Researcher: How does a nanobody grip a surface where small, nonpolar side chains lie beside long, positively charged arginines? That is the problem at this site on the ribosomal protein S18 acetylase RimI-like enzyme from Acidobacteriaceae.

The target sequence is: MAFTIRPGELGDAAGIALVHVQSWKSTYRGIVPDTYLAALEIESRAEMWKGQLLSGDSLIFVAEDESGVVGFAAAGSLRESVDDYDAELYAIYLLDTRQRQGAGRMLVHALAVGLRARGFKSFLVWVLEQNPSVSFYKSLGGVQVAQKSVEIGGVYLPEIACGWSSIDQLVL

The starting nanobody is: QVQLVETGGGLVQPGGSLRLSCTASGFTFKNNIMTWYRQAPGKQRELVAVIDVGSGRTNYTDSVRGRFTISRDNTKNMVYLQMNSLKPEDTAVYYCNVVGSSSWGQGTQVTVSS

Folding the sequences together gives this model.
Amino acid sequence: MAFTIRPGELGDAAGIALVHVQSWKSTYRGIVPDTYLAALEIESRAEMWKGQLLSGDSLIFVAEDESGVVGFAAAGSLRESVDDYDAELYAIYLLDTRQRQGAGRMLVHALAVGLRARGFKSFLVWVLEQNPSVSFYKSLGGVQVAQKSVEIGGVYLPEIACGWSSIDQLVL
Amino acid sequence: QVQLVETGGGLVQPGGSLRLSCTASGFTFKNNIMTWYRQAPGKQRELVAVIDVGSGRTNYTDSVRGRFTISRDNTKNMVYLQMNSLKPEDTAVYYCNVVGSSSWGQGTQVTVSS
């Protein structure tokens, strides 16, 4: 099955929100408290994504097939300072049925090229240590460069930063 | 289906200039980020230049900064690469592409030789 990777548009907000909420519930089951996951609402996520799409501060790409938006990724400037890094992957998610088909790599590549156009030189992602996607980032050449503890739903979970010191590692 | 046709390559002496053109179809051109890549013999394809949507912000790999200029014409669905002060190291097949596509055109050969 073929994917189209393209910049996100305002009309994509609802599809992005659906992917975001569904992917969180499937990815973080057993890691993040069930009550936190049950409280995630598609409508509030759609309003948040509308705001992001309207502002243009973040780069947002969608993966699309015949059924509509099946994945997305978003990136921009660091939200929290990490020495020698200037850009951050805020989110990357694909519906479970479309994972491991290359769309994640294509989304990261698209973000990296877009960030390069905006003058960013390096890239990192914060990821829960227990999240299986850590291996995905390492397969793209990411290395652990930082760690912290984050609170989600009343529990503290370890997070690591996977980084690429040159964003050019991701634009090939 | 994305289609990309590169033209404008040729043989030029060091210090010369060439202008590459790329005709693009199969996507909404004005809403997409456009790129030029090049591939020298025996090397991986590398990003040379990128042009964003909207205001058309641009960026370049260091080896061509100040010598190459990427530009676009959204009314004609074209992207260009003006290459000045060419060096033998610029010898490569040049490809345009749209961010997100795994489809490539045939490219256009640029040869810089004294």

Modeller: All structures and binding effects here are computed, not measured. Numbering runs sequentially along each chain, without an antibody scheme. Mutations are always in the binder, and each variant is built on and compared with the best design so far.

Researcher: What does p.Gly54Lys do in CDR2?

Modeller: The modelled interaction gets stronger, and Lys54 is kept. Neither glycine nor lysine makes a lasting target contact. Elsewhere, binder Val50 meets target Arg116, while binder Asp52 loses its salt bridge to target Arg118 and binder Asn59 stops resting against target Ala117. Replacing a flexible glycine may reshape the loop.

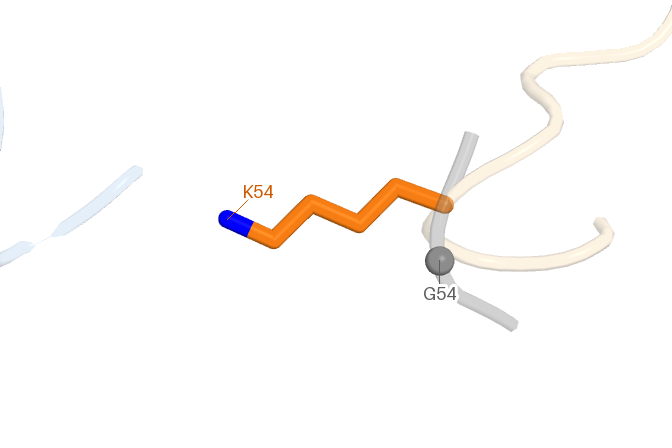
Position 54 in p.Gly54Lys, old residue gray and new orange, with no target residue (blue in the close-ups) near enough to draw. Throughout, dashed lines are the polar contacts of just the one model drawn; only those that persist from model to model count as bonds in the text.

Researcher: And p.Asn59Ala, in the same loop?

Modeller: It is predicted to bind worse, so Asn59 stays. Its amide hydrogen-bonds to both the backbone and side chain of target Arg116. Alanine still touches that arginine but cannot form either bond, which probably explains the loss.

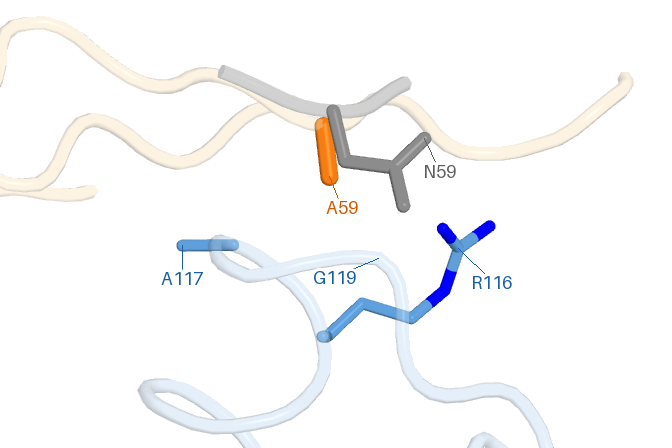
The p.Asn59Ala mutation beside target Arg116, Ala117 and Gly119.

Researcher: What about p.Asp52Tyr, also in CDR2?

Modeller: Predicted binding is much worse, and Asp52 stays. The aspartate only grazes target Ala117 and Arg118. With tyrosine, the binder has no reliable placement. The ring may be too bulky here, but that is an inference.

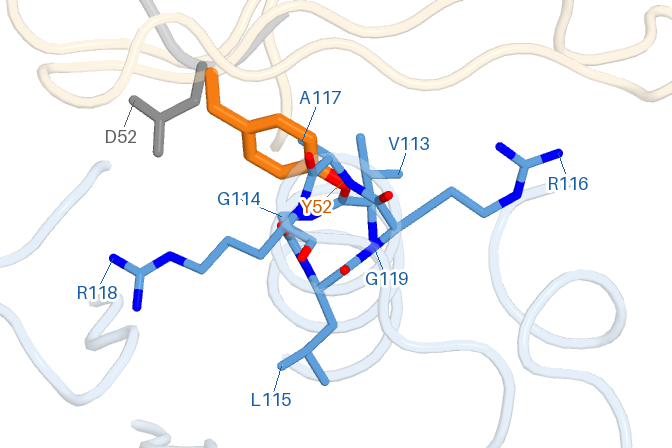
The p.Asp52Tyr variant laid onto the earlier pose, with target Val113 through Gly119.

Researcher: How does p.Thr58Tyr fare, further along CDR2?

Modeller: This variant is predicted to bind better, so Tyr58 joins Lys54. Both threonine and tyrosine just brush target Ala117, and binder Asn59 loses its close packing with target Arg116. These contacts do not explain the gain.

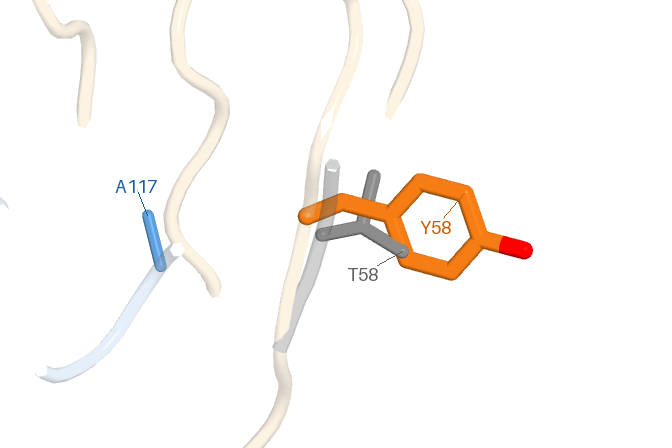
The p.Thr58Tyr mutation near target Ala117.

Researcher: What happens with p.Val50Ile, at the start of CDR2?

Modeller: The modelled interaction gets much weaker, and Val50 is retained. Valine lies against target Arg116 and Ala117; isoleucine keeps both and also reaches target Val113. An extra contact need not mean a better fit, and the added carbon may crowd the helix.

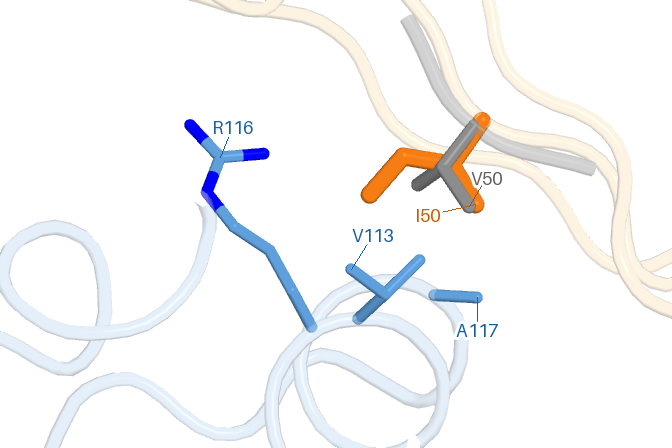
The p.Val50Ile mutation with target Val113, Arg116 and Ala117.

Researcher: Back at position 58, what about p.Tyr58Lys?

Modeller: Lysine is predicted to bind far worse, so Tyr58 remains. The faint contact with target Ala117 is unchanged. Positive charge may be unwelcome near the target's arginines, or tyrosine may support the binder's own structure better.

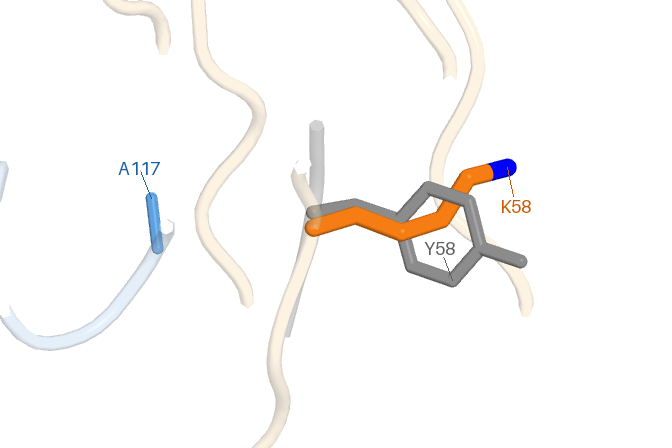
The p.Tyr58Lys mutation near target Ala117.

Researcher: In CDR3, what does p.Val99Trp do?

Modeller: It greatly weakens the modelled interaction, and Val99 stays. Valine nestles against target Phe61, Ala110 and Val113. With tryptophan, the binder adopts a different pose, the ring meeting target Ala14, Ile42, Glu43 and Ala46. The original hydrophobic patch seems to lack room for it.

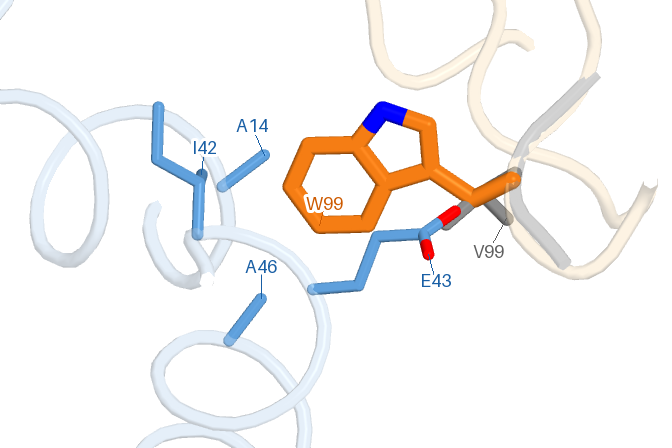
The p.Val99Trp mutation, with the old binder laid onto the new pose, beside target Ala14, Ile42, Glu43 and Ala46.

Researcher: And p.Ser102Ile, in the same loop?

Modeller: The modelled interaction strengthens, and Ile102 is carried forward with Lys54 and Tyr58. Serine has no persistent target contact, whereas isoleucine lightly touches target Met106. A nonpolar side chain plausibly suits methionine, though the contact is small and binder Ile33 loses its packing against target Phe61.

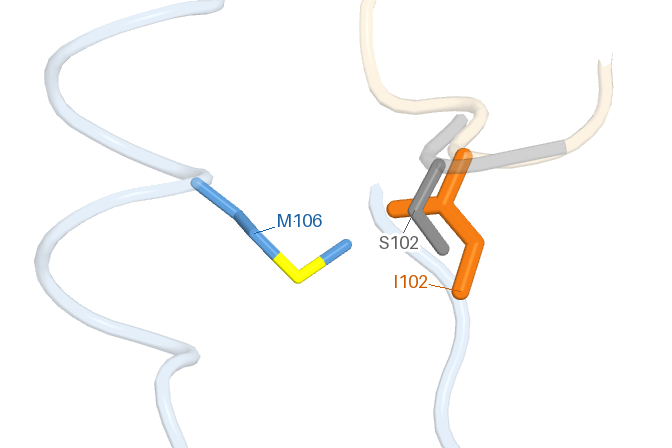
The p.Ser102Ile mutation near target Met106.

Researcher: What comes of p.Thr35Ser in CDR1?

Modeller: It is predicted to bind much worse, so Thr35 stays. Threonine skims target Val113, and serine, lacking its methyl group, loses that contact. The effect is large for so light a touch, so the methyl may also brace the binder itself.

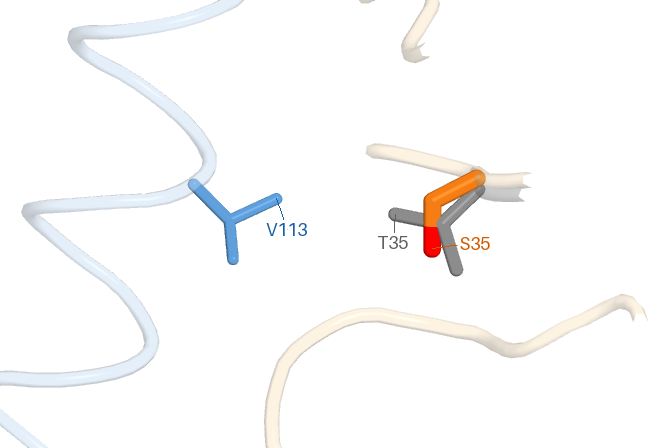
The p.Thr35Ser mutation near target Val113.

Researcher: What about reversing a CDR2 charge with p.Arg57Asp?

Modeller: Predicted binding is about the same, and Arg57 is kept. It lies against target Arg118 despite their like charges. Aspartate removes that repulsion but only grazes target Ala117 and Arg118, while binder Tyr58 gains a backbone-to-backbone hydrogen bond with Ala117. Gains and losses may cancel.

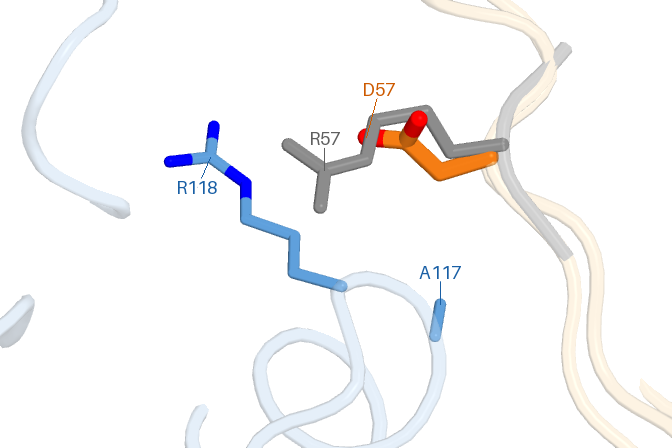
The p.Arg57Asp mutation with target Ala117 and Arg118.

Researcher: How does p.Val53Ser do, also in CDR2?

Modeller: The modelled interaction becomes far weaker, so Val53 remains. Neither residue holds a target contact. Binder Val50 even gains packing with target Val113, and binder Asp52 regains its salt bridge to target Arg118. Contacts do not explain the loss; valine may help organize the loop.

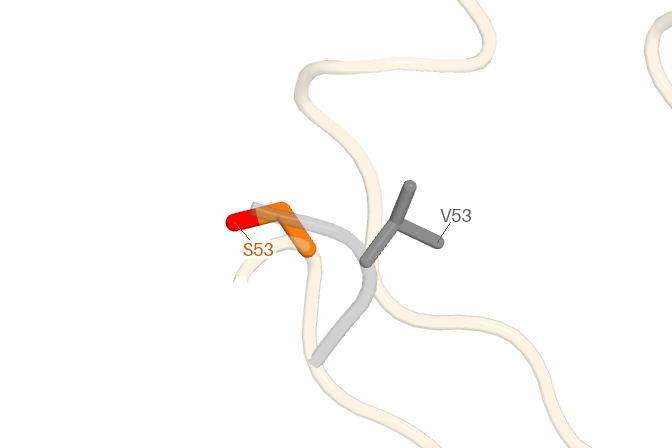
The p.Val53Ser mutation, with no target residue close enough to draw.

Researcher: Returning to CDR3, what about p.Ile102Tyr?

Modeller: The modelled interaction is essentially unchanged, and Ile102 stays. Tyrosine sits more fully against target Met106 than isoleucine does, with no predicted benefit. Either nonpolar surface seems sufficient.

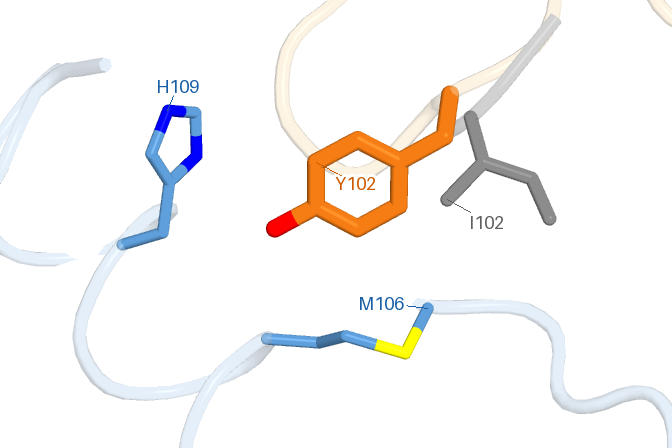
The p.Ile102Tyr mutation with target Met106 and His109.

Researcher: What does p.Asn31Ile do in CDR1?

Modeller: This variant is predicted to bind far worse, and Asn31 is retained. Asparagine hydrogen-bonds to target Glu9, while isoleucine makes no stable contact. Binder Phe29 now meets target Thr4, Arg6 and Pro7, and binder Arg57 no longer sits near the charge of target Arg118. Those changes apparently cannot replace the polar anchor.

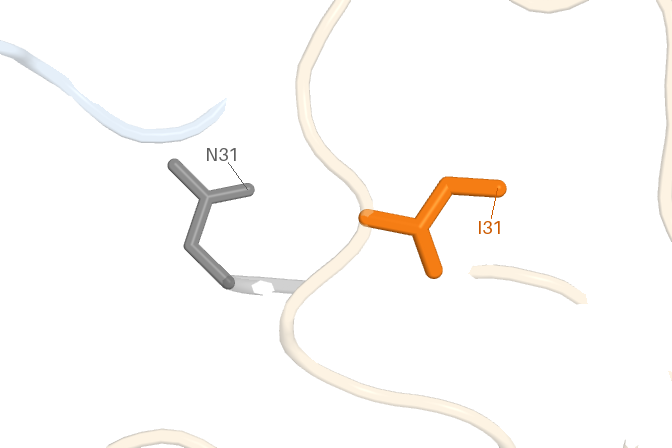
The p.Asn31Ile mutation, with the old binder laid onto the new pose and no target residue near enough to draw.

Researcher: How does p.Asp52Tyr behave now, alongside Tyr58 and Ile102?

Modeller: Again the modelled interaction gets much weaker, and Asp52 stays. Aspartate now has no regular target contact, yet tyrosine still leaves the pose uncertain. That points to space or loop shape more than a lost bond to the target.

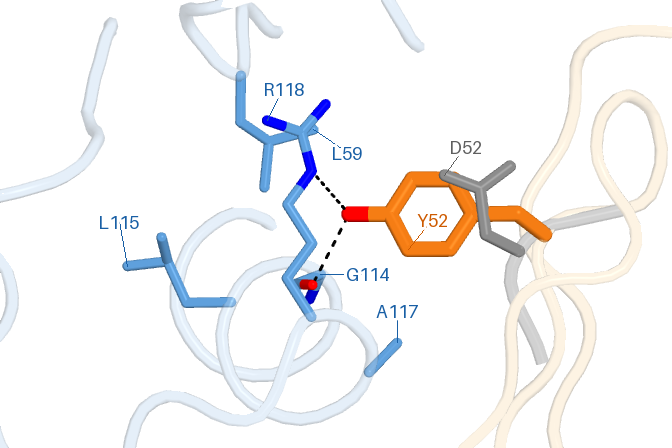
The p.Asp52Tyr mutation with target Leu59, Gly114, Leu115, Ala117 and Arg118.

Researcher: And p.Ile33Pro in CDR1?

Modeller: Predicted binding gets much worse, so Ile33 remains. Isoleucine makes light contact with target Phe61, Val113 and Gly114; with proline, no dependable pose emerges. Proline restricts the backbone and lacks an amide hydrogen, so it may distort this stretch.

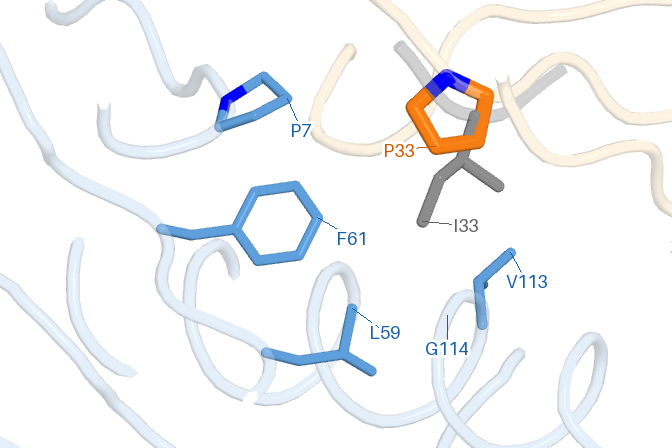
The p.Ile33Pro mutation with target Pro7, Leu59, Phe61, Val113 and Gly114.

Researcher: What about p.Val50Leu in CDR2?

Modeller: Leucine makes the modelled interaction far weaker, and Val50 stays. Of valine's partners, target Arg116 and Ala117, it keeps only Ala117. The pose shifts: binder Leu47 leaves target Val171, binder Asn59 loses its bond to the Arg116 backbone, and binder Arg57 moves from target Arg118. As with isoleucine, one more carbon seems too much.

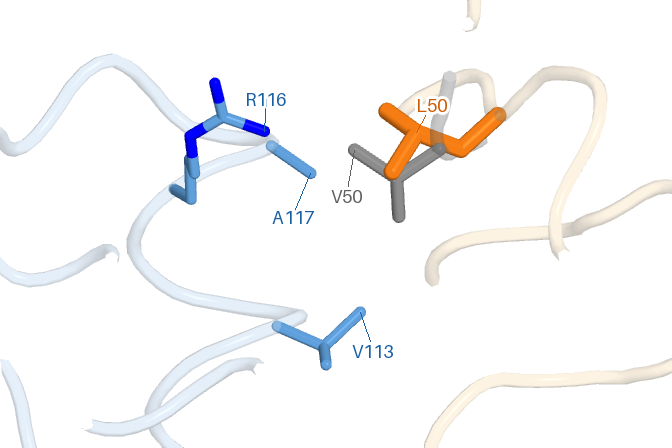
The p.Val50Leu mutation with target Val113, Arg116 and Ala117.

Researcher: And p.Arg57Leu, in that loop?

Modeller: It is predicted to bind much worse, so Arg57 stays. Leucine still rests against target Arg118, without the repulsion, and binder Ile33 regains packing with target Phe61. These contacts do not account for the loss. Since arginine and aspartate both serve, the position may prefer a polar residue.

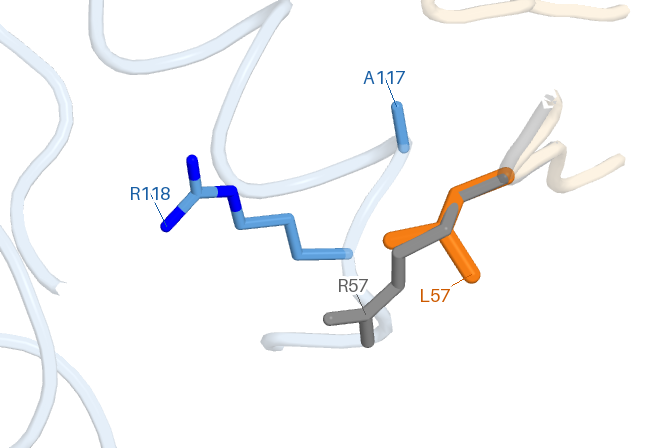
The p.Arg57Leu mutation with target Ala117 and Arg118.

Researcher: Which design comes out best overall?

Modeller: It is p.Gly54Lys/p.Thr58Tyr/p.Ser102Ile, predicted to bind far better than the starting nanobody, with a confidently modelled interface.

Its sequence is: QVQLVETGGGLVQPGGSLRLSCTASGFTFKNNIMTWYRQAPGKQRELVAVIDVKSGRYNYTDSVRGRFTISRDNTKNMVYLQMNSLKPEDTAVYYCNVVGSISWGQGTQVTVSS

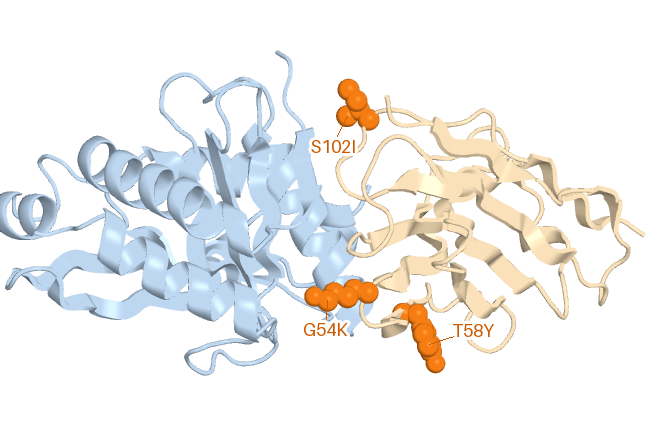
The final complex, target pale blue and binder pale orange, with side chains that differ from the start as orange spheres.

Researcher: What does this target want from a binder?

Modeller: The predictions favor compact hydrophobic side chains at the center: binder Val99 against target Phe61, Ala110 and Val113, and binder Val50 against target Arg116 and Ala117. Around them, they favor polar anchors, with binder Asn31 bonding to target Glu9 and binder Asn59 to the Arg116 backbone.

Other contacts persist but are untested by mutation. Binder Tyr37 hydrogen-bonds to target His109 and the Val171 backbone, and the backbone of binder Tyr60 bonds to Arg116. Binder Leu47 and Asn32 rest against target Val171 and Pro7, respectively.

At the binder's edges, the predictions favor Lys54, Tyr58, isoleucine or tyrosine at 102, and arginine or aspartate at 57. They argue against extra bulk at 50, 52 or 99, proline at 33, serine at 35 or 53, lysine at 58, leucine at 57, and removing the amides at 31 or 59.